Student: The target is the DUF3786 domain-containing protein from Caldiarchaeum subterraneum.

Target sequence: MSTHSPDASAETVRKWVEECFDRLLTQDHVAAMKRCDVVYLPSRETDSGRYIVNVLNKTYTVELGSRSVLELTTGRAAGEKLSYVILEYLMGWGTPVVQQDVWQSMETLTAQPPYKYHYQKFVIRPLERLFGYDKELFASVSTSLGGKSEKLGGVAYSFKFLPKIKSLVQLWVGSSQELTKPRINTSFNRMALNFLRETPLLFVFEVLVQFMEKEAKKKRSR

Starting minibinder: MSDDEEEDEEEERRFIKMQEKAWDKFEKAPEKDSDKAYKKFVKAMQKAYDKFEAKQAKRAEKRERQ

The two are predicted to dock like this:
Amino acid sequence: MSTHSPDASAETVRKWVEECFDRLLTQDHVAAMKRCDVVYLPSRETDSGRYIVNVLNKTYTVELGSRSVLELTTGRAAGEKLSYVILEYLMGWGTPVVQQDVWQSMETLTAQPPYKYHYQKFVIRPLERLFGYDKELFASVSTSLGGKSEKLGGVAYSFKFLPKIKSLVQLWVGSSQELTKPRINTSFNRMALNFLRETPLLFVFEVLVQFMEKEAKKKRSR
Amino acid sequence: MSDDEEEDEEEERRFIKMQEKAWDKFEKAPEKDSDKAYKKFVKAMQKAYDKFEAKQAKRAEKRERQ
Repeated sequence: MSTHSPDASAETVRKWVEECFDRLLTQDHVAAMKRCDVVYLPSRETDSGRYIVNVLNKTYTVELGSRSVLELTTGRAAGEKLSYVILEYLMGWGTPVVQQDVWQSMETLTAQPPYKYHYQKFVIRPLERLFGYDKELFASVSTSLGGKSEKLGGVAYSFKFLPKIKSLVQLWVGSSQELTKPRINTSFNRMALNFLRETPLLFVFEVLVQFMEKEAKKKRSR
Repeated sequence: MSDDEEEDEEEERRFIKMQEKAWDKFEKAPEKDSDKAYKKFVKAMQKAYDKFEAKQAKRAEKRERQ
């Protein structure tokens, strides 16, 4: 399986999104609503309805009629990777099994190429560039995105990326005075694997970083 | 941040709060009433969504007249 490379082009990811809609249209939407902790609203005038899905502190709609994932407030299309993540989540395996929901490091899923290189390039290195020497900016950006401070190693923030997908970012800041390099670890809640395979789960962190970059730019501009 | 972006963020926060309230009511309902609670939840969310949509439609009309 694994024909879904994390290095896929935007065009290829768009094709994955279309394939997701083909599958999504045939599932029991009320069951998915309960399984995923999302809202499903049936249409009064058509056979098609919509899901309402919170991503961090923002809301998206999944329009079954137009086969699109839209930002609620603007009506603009979500990016391809975020669309793919949301759709895979809605069709997740979500079998109710009693499990401990513990943090699992992304390194456990990204040991081999192409995941290793992609994770470093699009998750770890951008986080180091943004926050590696600036823990106050990290805390501010994380809070603005709805993150919660955690009593864990480093400066740690957790995020409810999707209702049942949680992300943890831990930062050990560097110091140019002490010549110490920053270190970052990212983790997901173990039960996320009931919903997302490796590639969409890696996209969760890539998209989270993109949101953090945007928020950081806003805080640096007036 | 533009005035439109501030309005969008405020309306989104309001919508999320309405969702949280609706979920709280649903989760607190006794299990014997779960079907009734679910129907109330869907009705509340439909109403909140319709209200949000109506506000966005009025803002779109205002922009077209400028």

Tutor: Nothing here is measured in a lab, as both the structures and the verdict on each edit come from computational prediction.

Student: The first trial is E11I, in the binder's first helix, where E11 has no steady contact with the target. What happens?

Tutor: The predicted effect is positive. I11 packs against the target's T73, probably because a branched hydrocarbon suits threonine's methyl group better than a carboxylate does. E11I enters the baseline, the best design so far.

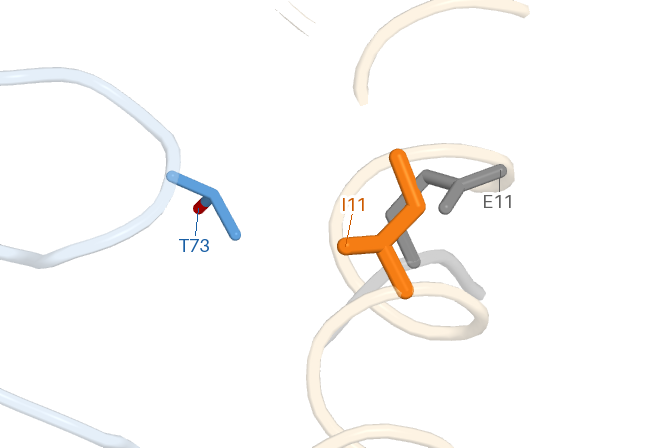
The binder's E11I is shown beside target T73, with the old side chain gray, the new one orange and target residues blue. Only one of the repeated predictions is pictured each time, with dashes for its possible hydrogen bonds; some don't hold up in repeat predictions, and the text doesn't count them.

Student: What about M45S, in the second helix? M45 rests on the target's V39.

Tutor: That is predicted to be very damaging, and no reliable bound arrangement emerges. Serine is short and polar, so it presumably leaves bare a hydrophobic strand residue that methionine covers. M45 stays.

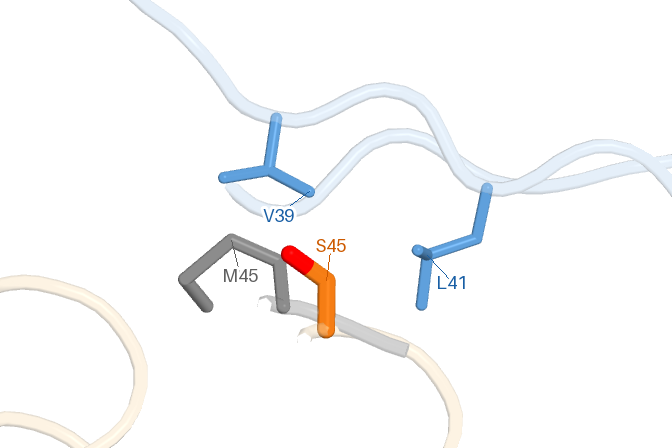
M45S is shown with target V39 and L41.

Student: Next is E12M/Q46K/Y49R. E12 touches the target's K58 and T73 and hydrogen-bonds to its T59 backbone. Q46 lies on target L41, while Y49 packs against L41, R50 and I52 and hydrogen-bonds to R50.

Tutor: Together they are predicted to weaken binding greatly, leaving the binder's placement uncertain. Losing hydrogen bonds and adding positive charge near the target's R50 could both matter, but this trial cannot separate the edits. None is kept.

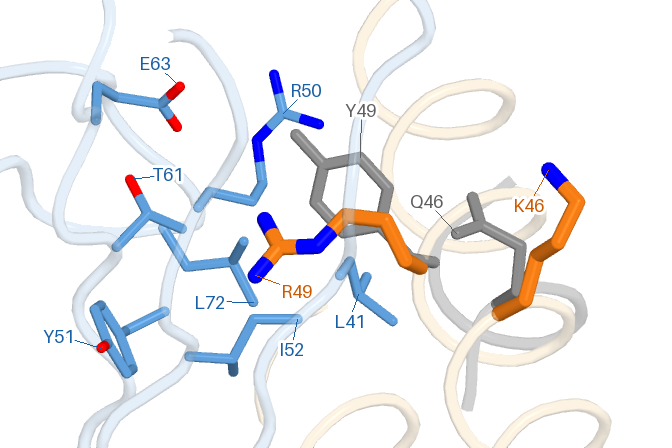
Y49R and Q46K are laid onto the earlier design's pose, near target L41, R50, I52 and L72.

Student: And Q46F alone, replacing that glutamine on target L41?

Tutor: It is expected to hurt. F46 packs on the target's R44 instead. Some contacts appear elsewhere, but the binder's Y38 loses target K34, and Y49 loses both its hydrogen bond to R50 and its packing on I52. The bulky ring may shift the second helix, so the baseline keeps Q46.

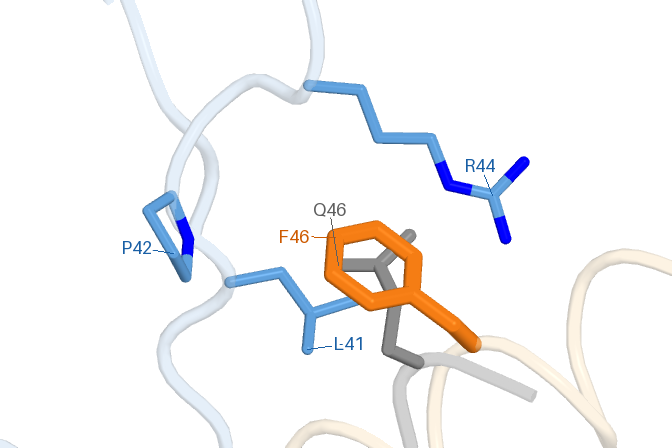
Q46F is shown with target L41, P42 and R44.

Student: Back in the first helix, I16 sits against the target's N57 and K58. How does I16L fare?

Tutor: It is predicted to be tolerated, with essentially no change. L16 only grazes target N54, N57 and T59. Neither hydrocarbon side chain can hydrogen-bond to this polar patch, which may be why they perform alike. The baseline is unchanged.

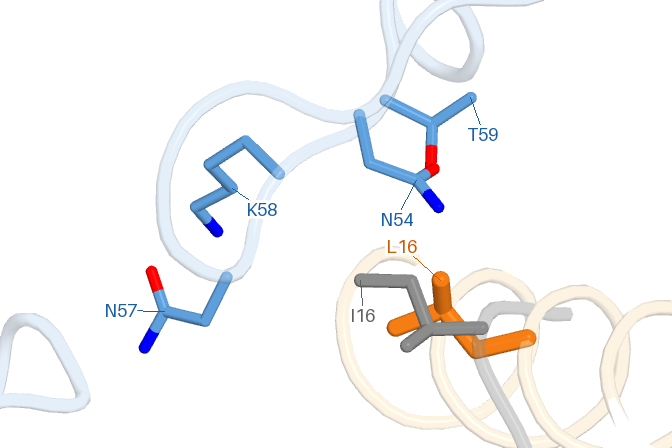
I16L is shown with target N54, N57, K58 and T59.

Student: What does Y49R do by itself, given the tyrosine's contacts with target L41, R50 and I52?

Tutor: The predicted effect is strongly negative, again without a dependable bound structure. Arginine likely covers the hydrophobic residues poorly and brings a positive charge toward the target's R50. This edit could account for the earlier triple's result, though that doesn't clear the other two. Y49 remains.

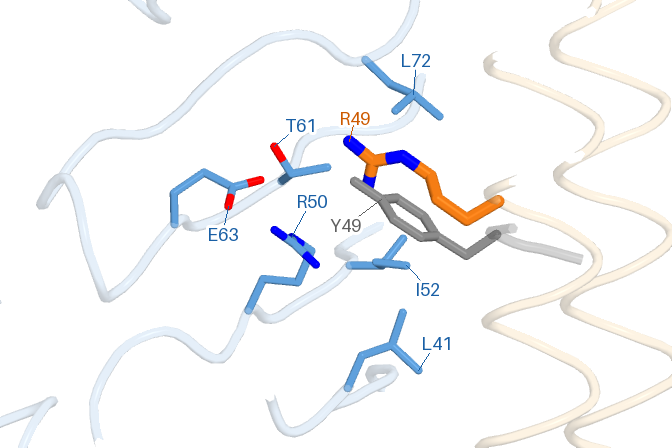
Y49R is shown with target L41, R50, I52, T61, E63 and L72.

Student: Then I16R, at the isoleucine touching target N57 and K58?

Tutor: This is predicted to strengthen binding. R16 packs on the target's N54 and N57 and hydrogen-bonds to the backbone of L56, N57 and K58. Arginine can donate to several backbone carbonyls at once, which neither isoleucine nor leucine can do. That apparently outweighs the packing lost at the binder's I11, Q46 and Y49. I16R joins the baseline.

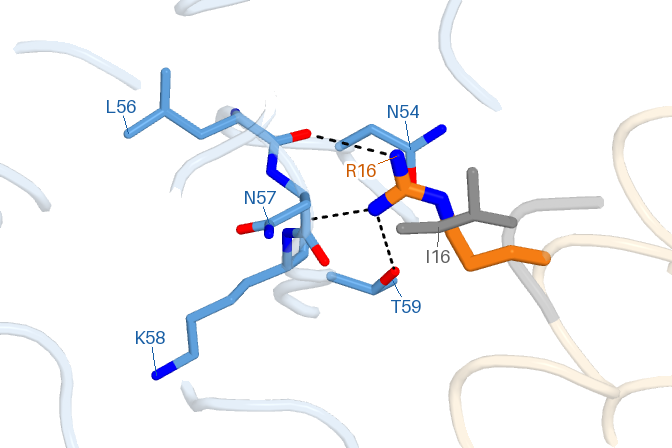
I16R is shown with target N54, L56, N57, K58 and T59.

Student: D8, early in the first helix, packs on the target's T73. What about D8R?

Tutor: It is expected to hurt badly. R8 touches target T73 and T74, and the binder's E5 gains a salt bridge to target K218, so the contacts don't explain the drop. Reversing a negative charge on a helix that runs past target lysines may be unfavorable. D8 is retained.

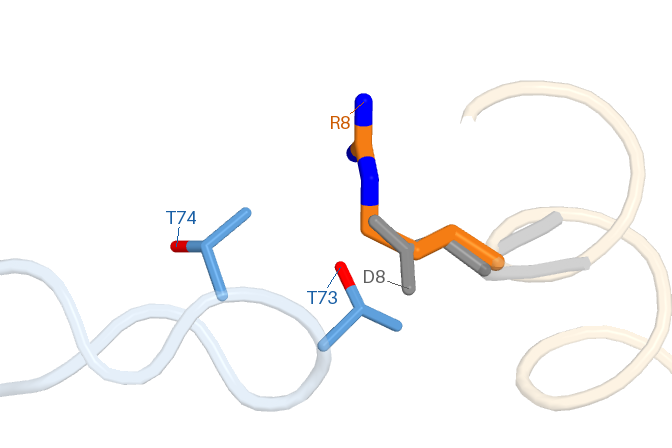
D8R is shown with target T73 and T74.

Student: W23, further along that helix, lies across the target's D37, V38 and V39. How does W23M do?

Tutor: Predicted binding is much weaker. M23 keeps only D37, and the binder's E27 now sits close to that same acidic residue. A slim methionine probably cannot span the valines as the broad indole ring does, and the like charges may add a penalty. The tryptophan stays.

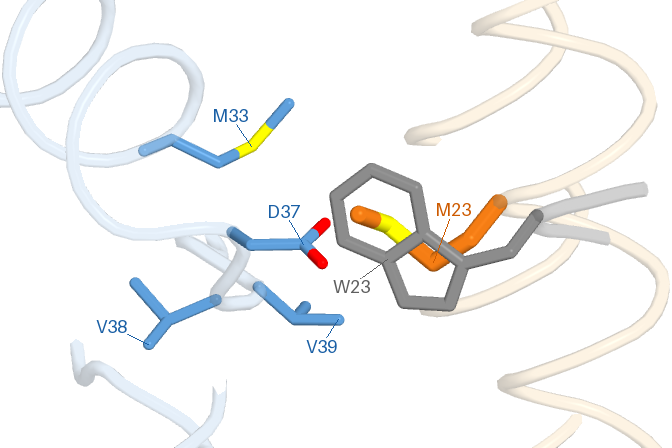
W23M is shown with target M33, D37, V38 and V39.

Student: Late in the second helix, Q56 hydrogen-bonds to the backbone of target T73. What follows from Q56A?

Tutor: The predicted effect is negative. A56 merely brushes target L72 and T73, and its methyl group cannot make that bond. The binder's R16 also loses its bond to the N57 backbone. Y49 gains packing on target I52 and L72, but seemingly too little to compensate, so Q56 is kept.

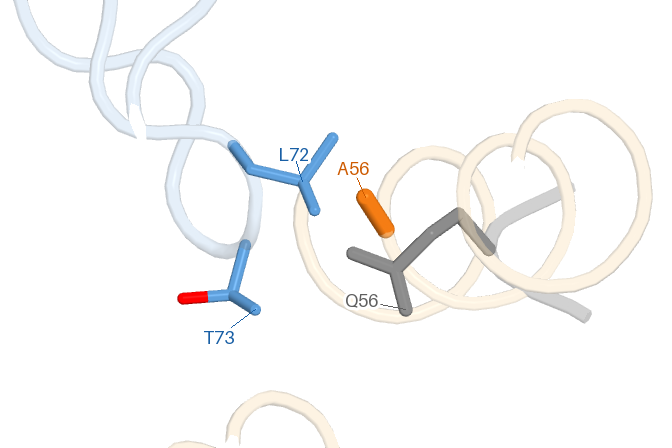
Q56A is shown with target L72 and T73.

Student: Now Y49L. In this baseline, the tyrosine packs on target L41 and R50 and hydrogen-bonds to R50.

Tutor: Leucine is predicted to be damaging, though less so than arginine was. L49 still touches R50, but the hydrogen bond and the L41 contact go, and the binder's W23 loses target V38. Hydrophobicity alone seems insufficient, with tyrosine's reach and hydroxyl likely both useful. The baseline holds.

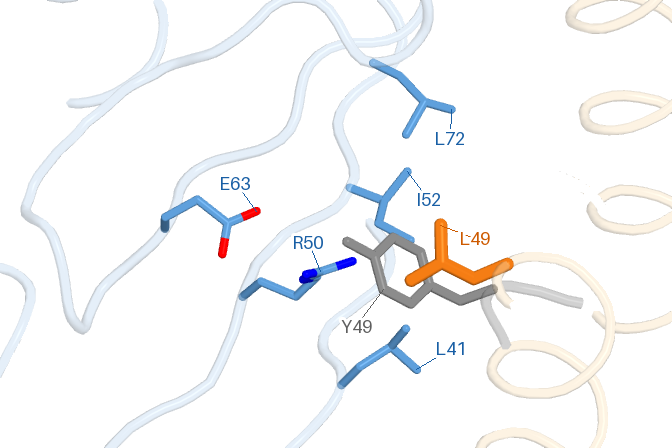
Y49L is shown with target L41, R50, I52, E63 and L72.

Student: How about E12T/F26L/K43R? E12 packs on target K58, T59 and T73 and hydrogen-bonds to T59, including its backbone. F26 and K43 have no steady target contact.

Tutor: The combination is predicted to be advantageous. T12 hydrogen-bonds to target T73, while L26 and R43 make no lasting contact. The binder's I11 regains T73, V42 meets target M33, and R16 bonds to N54 while losing the N57 backbone. Y38 also loses target V30. A smaller residue at binder position 12 may let the helix settle better, but no edit can be credited alone. All three enter the baseline.

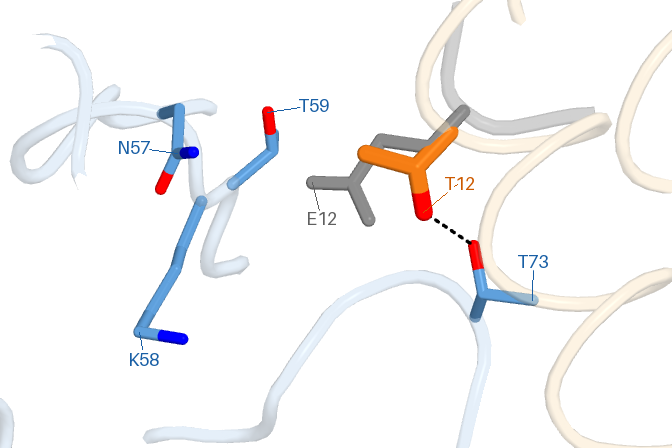
E12T is shown with target N57, K58, T59 and T73.

Student: What does Q56A do on this new baseline, where Q56 still bonds to the target's T73 backbone?

Tutor: This time it is expected to hurt severely. A56 packs on T73, but the backbone bond is gone. The binder's T12 also loses its bond to T73, and F52 comes away from L72 and T73. The glutamine appears to steady a whole group of contacts around this target loop, and it stays.

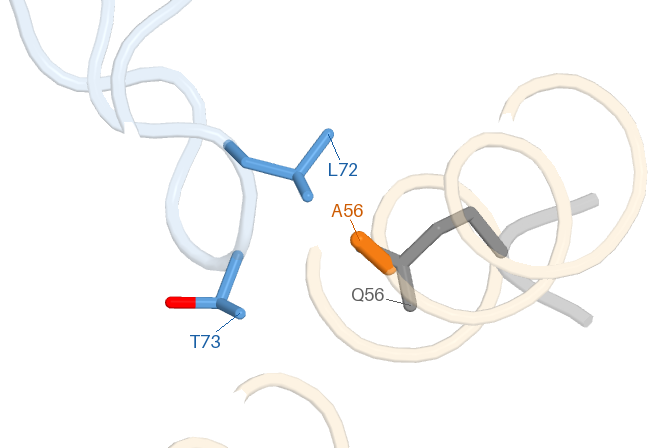
Q56A is shown with target L72 and T73.

Student: And F52V, at the phenylalanine covering target L72 and T73?

Tutor: The predicted effect is neutral. V52 keeps L72. The binder's T12 loses its hydrogen bond to T73, but D8 gains one, Q56 packs on T73 and Y49 reaches target I52. Neighbors seem able to make up for a smaller hydrophobic residue. With no gain, F52 remains.

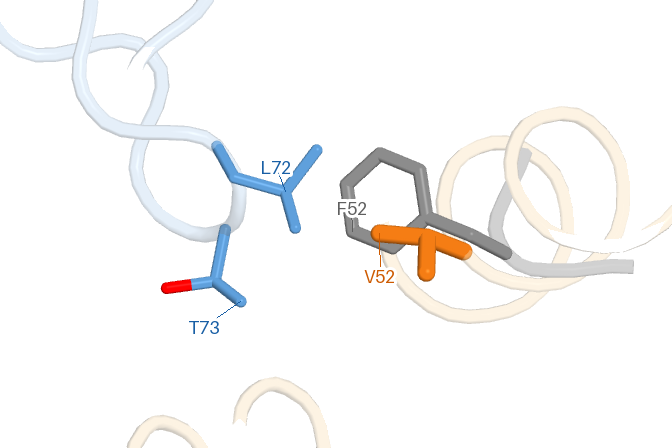
F52V is shown with target L72 and T73.

Student: D8 still packs on target T73. How does D8R fare now that binder position 12 is threonine?

Tutor: Once more it is predicted to weaken binding sharply. R8 touches T73, while the binder's I11 loses that contact. Crowding is possible, but the earlier D8R did poorly without this loss, so the charge reversal may be the common cause. D8 stays.

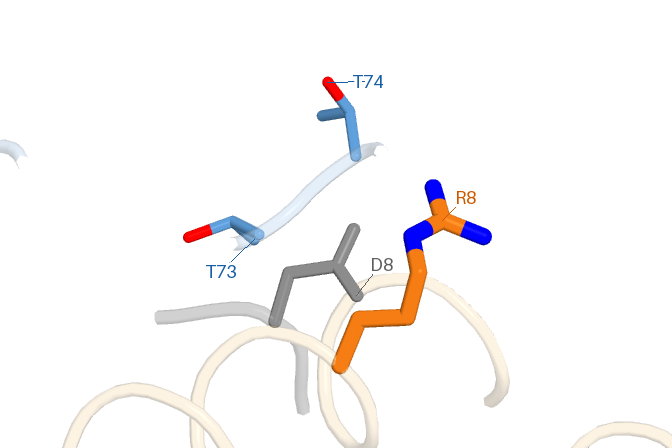
D8R is shown with target T73 and T74.

Student: Consider T12Q/F41L/Q46K. T12 hydrogen-bonds to target T73, F41 packs on V39, and Q46 lightly touches L41 and P42.

Tutor: The set is predicted to be highly damaging. Q12 packs on target K58 and T73 and bonds to the T59 backbone, much as glutamate did. The binder's L41 keeps target V39, and K46 skims target L41. R16 regains the N57 backbone but loses its bonds to N54 and to the L56 and K58 backbone. That disruption may be the cost, though it can't be pinned on one edit. None is carried forward.

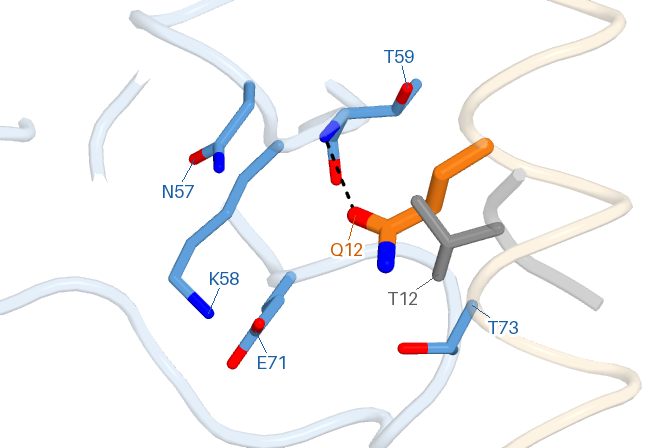
T12Q is shown with target N57, K58, T59, E71 and T73.

Student: What about E53R, in the second helix? E53 has no steady contact with the target.

Tutor: A large negative effect is predicted. R53 hardly reaches target L72, yet the binder's T12 loses its bond to T73, R16 loses its bond to T59, and V42 leaves M33. Gains elsewhere, including a salt bridge from E5 to target K218, don't rescue it. Local contacts explain little, but as with D8R, an acid has become a base, so longer-range electrostatics may matter. E53 is kept.

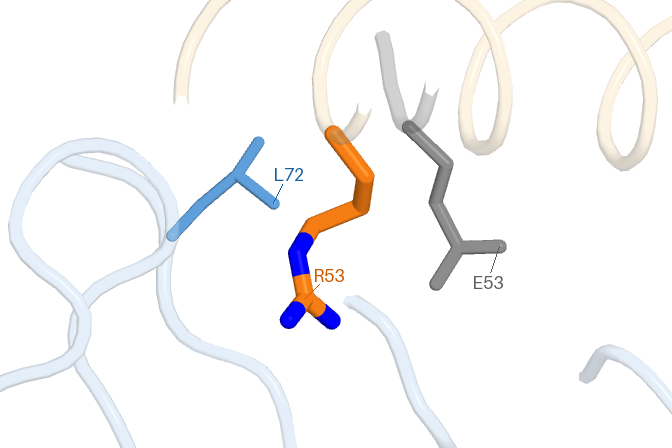
E53R is shown with target L72.

Student: Which design comes out best overall?

Tutor: The one carrying E11I/E12T/I16R/F26L/K43R. It is predicted to bind far better than the start, with a confidently modelled interface.

Final sequence: MSDDEEEDEEITRRFRKMQEKAWDKLEKAPEKDSDKAYKKFVRAMQKAYDKFEAKQAKRAEKRERQ

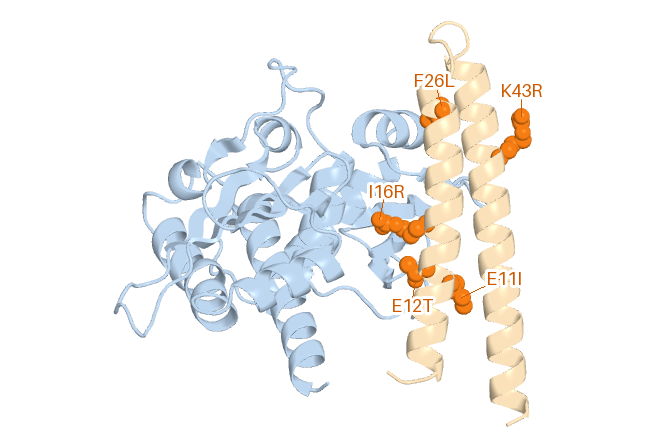
The whole final complex is shown with the target pale blue, the binder pale orange and side chains that differ from the start as orange spheres.

Student: So what does this target want from a binder?

Tutor: The predictions favor substantial nonpolar side chains over its hydrophobic patches: the binder's W23 on target D37 and V38, M45 on V39, and Y49 on L41, with a hydrogen bond to R50. The binder's F15, Q19 and Y38 also contact the target, but no trial tests them.

At the target's loops, they favor well-placed hydrogen bonds. Arginine at binder position 16 suits the stretch from N54 to T59, and glutamine at 56 suits the T73 backbone. Around that same threonine, they favor isoleucine at binder position 11 and accept phenylalanine or valine at 52. Threonine at 12 fits too, though its support comes only from a combined edit.

They disfavor the smaller side chains tried at binder positions 23, 45, 49 and 56, a bulky ring at 46, and arginine at 8, 49 or 53. Positive charge is expected to help where it has backbone partners, as at 16, while the acids at 8 and 53 are best kept.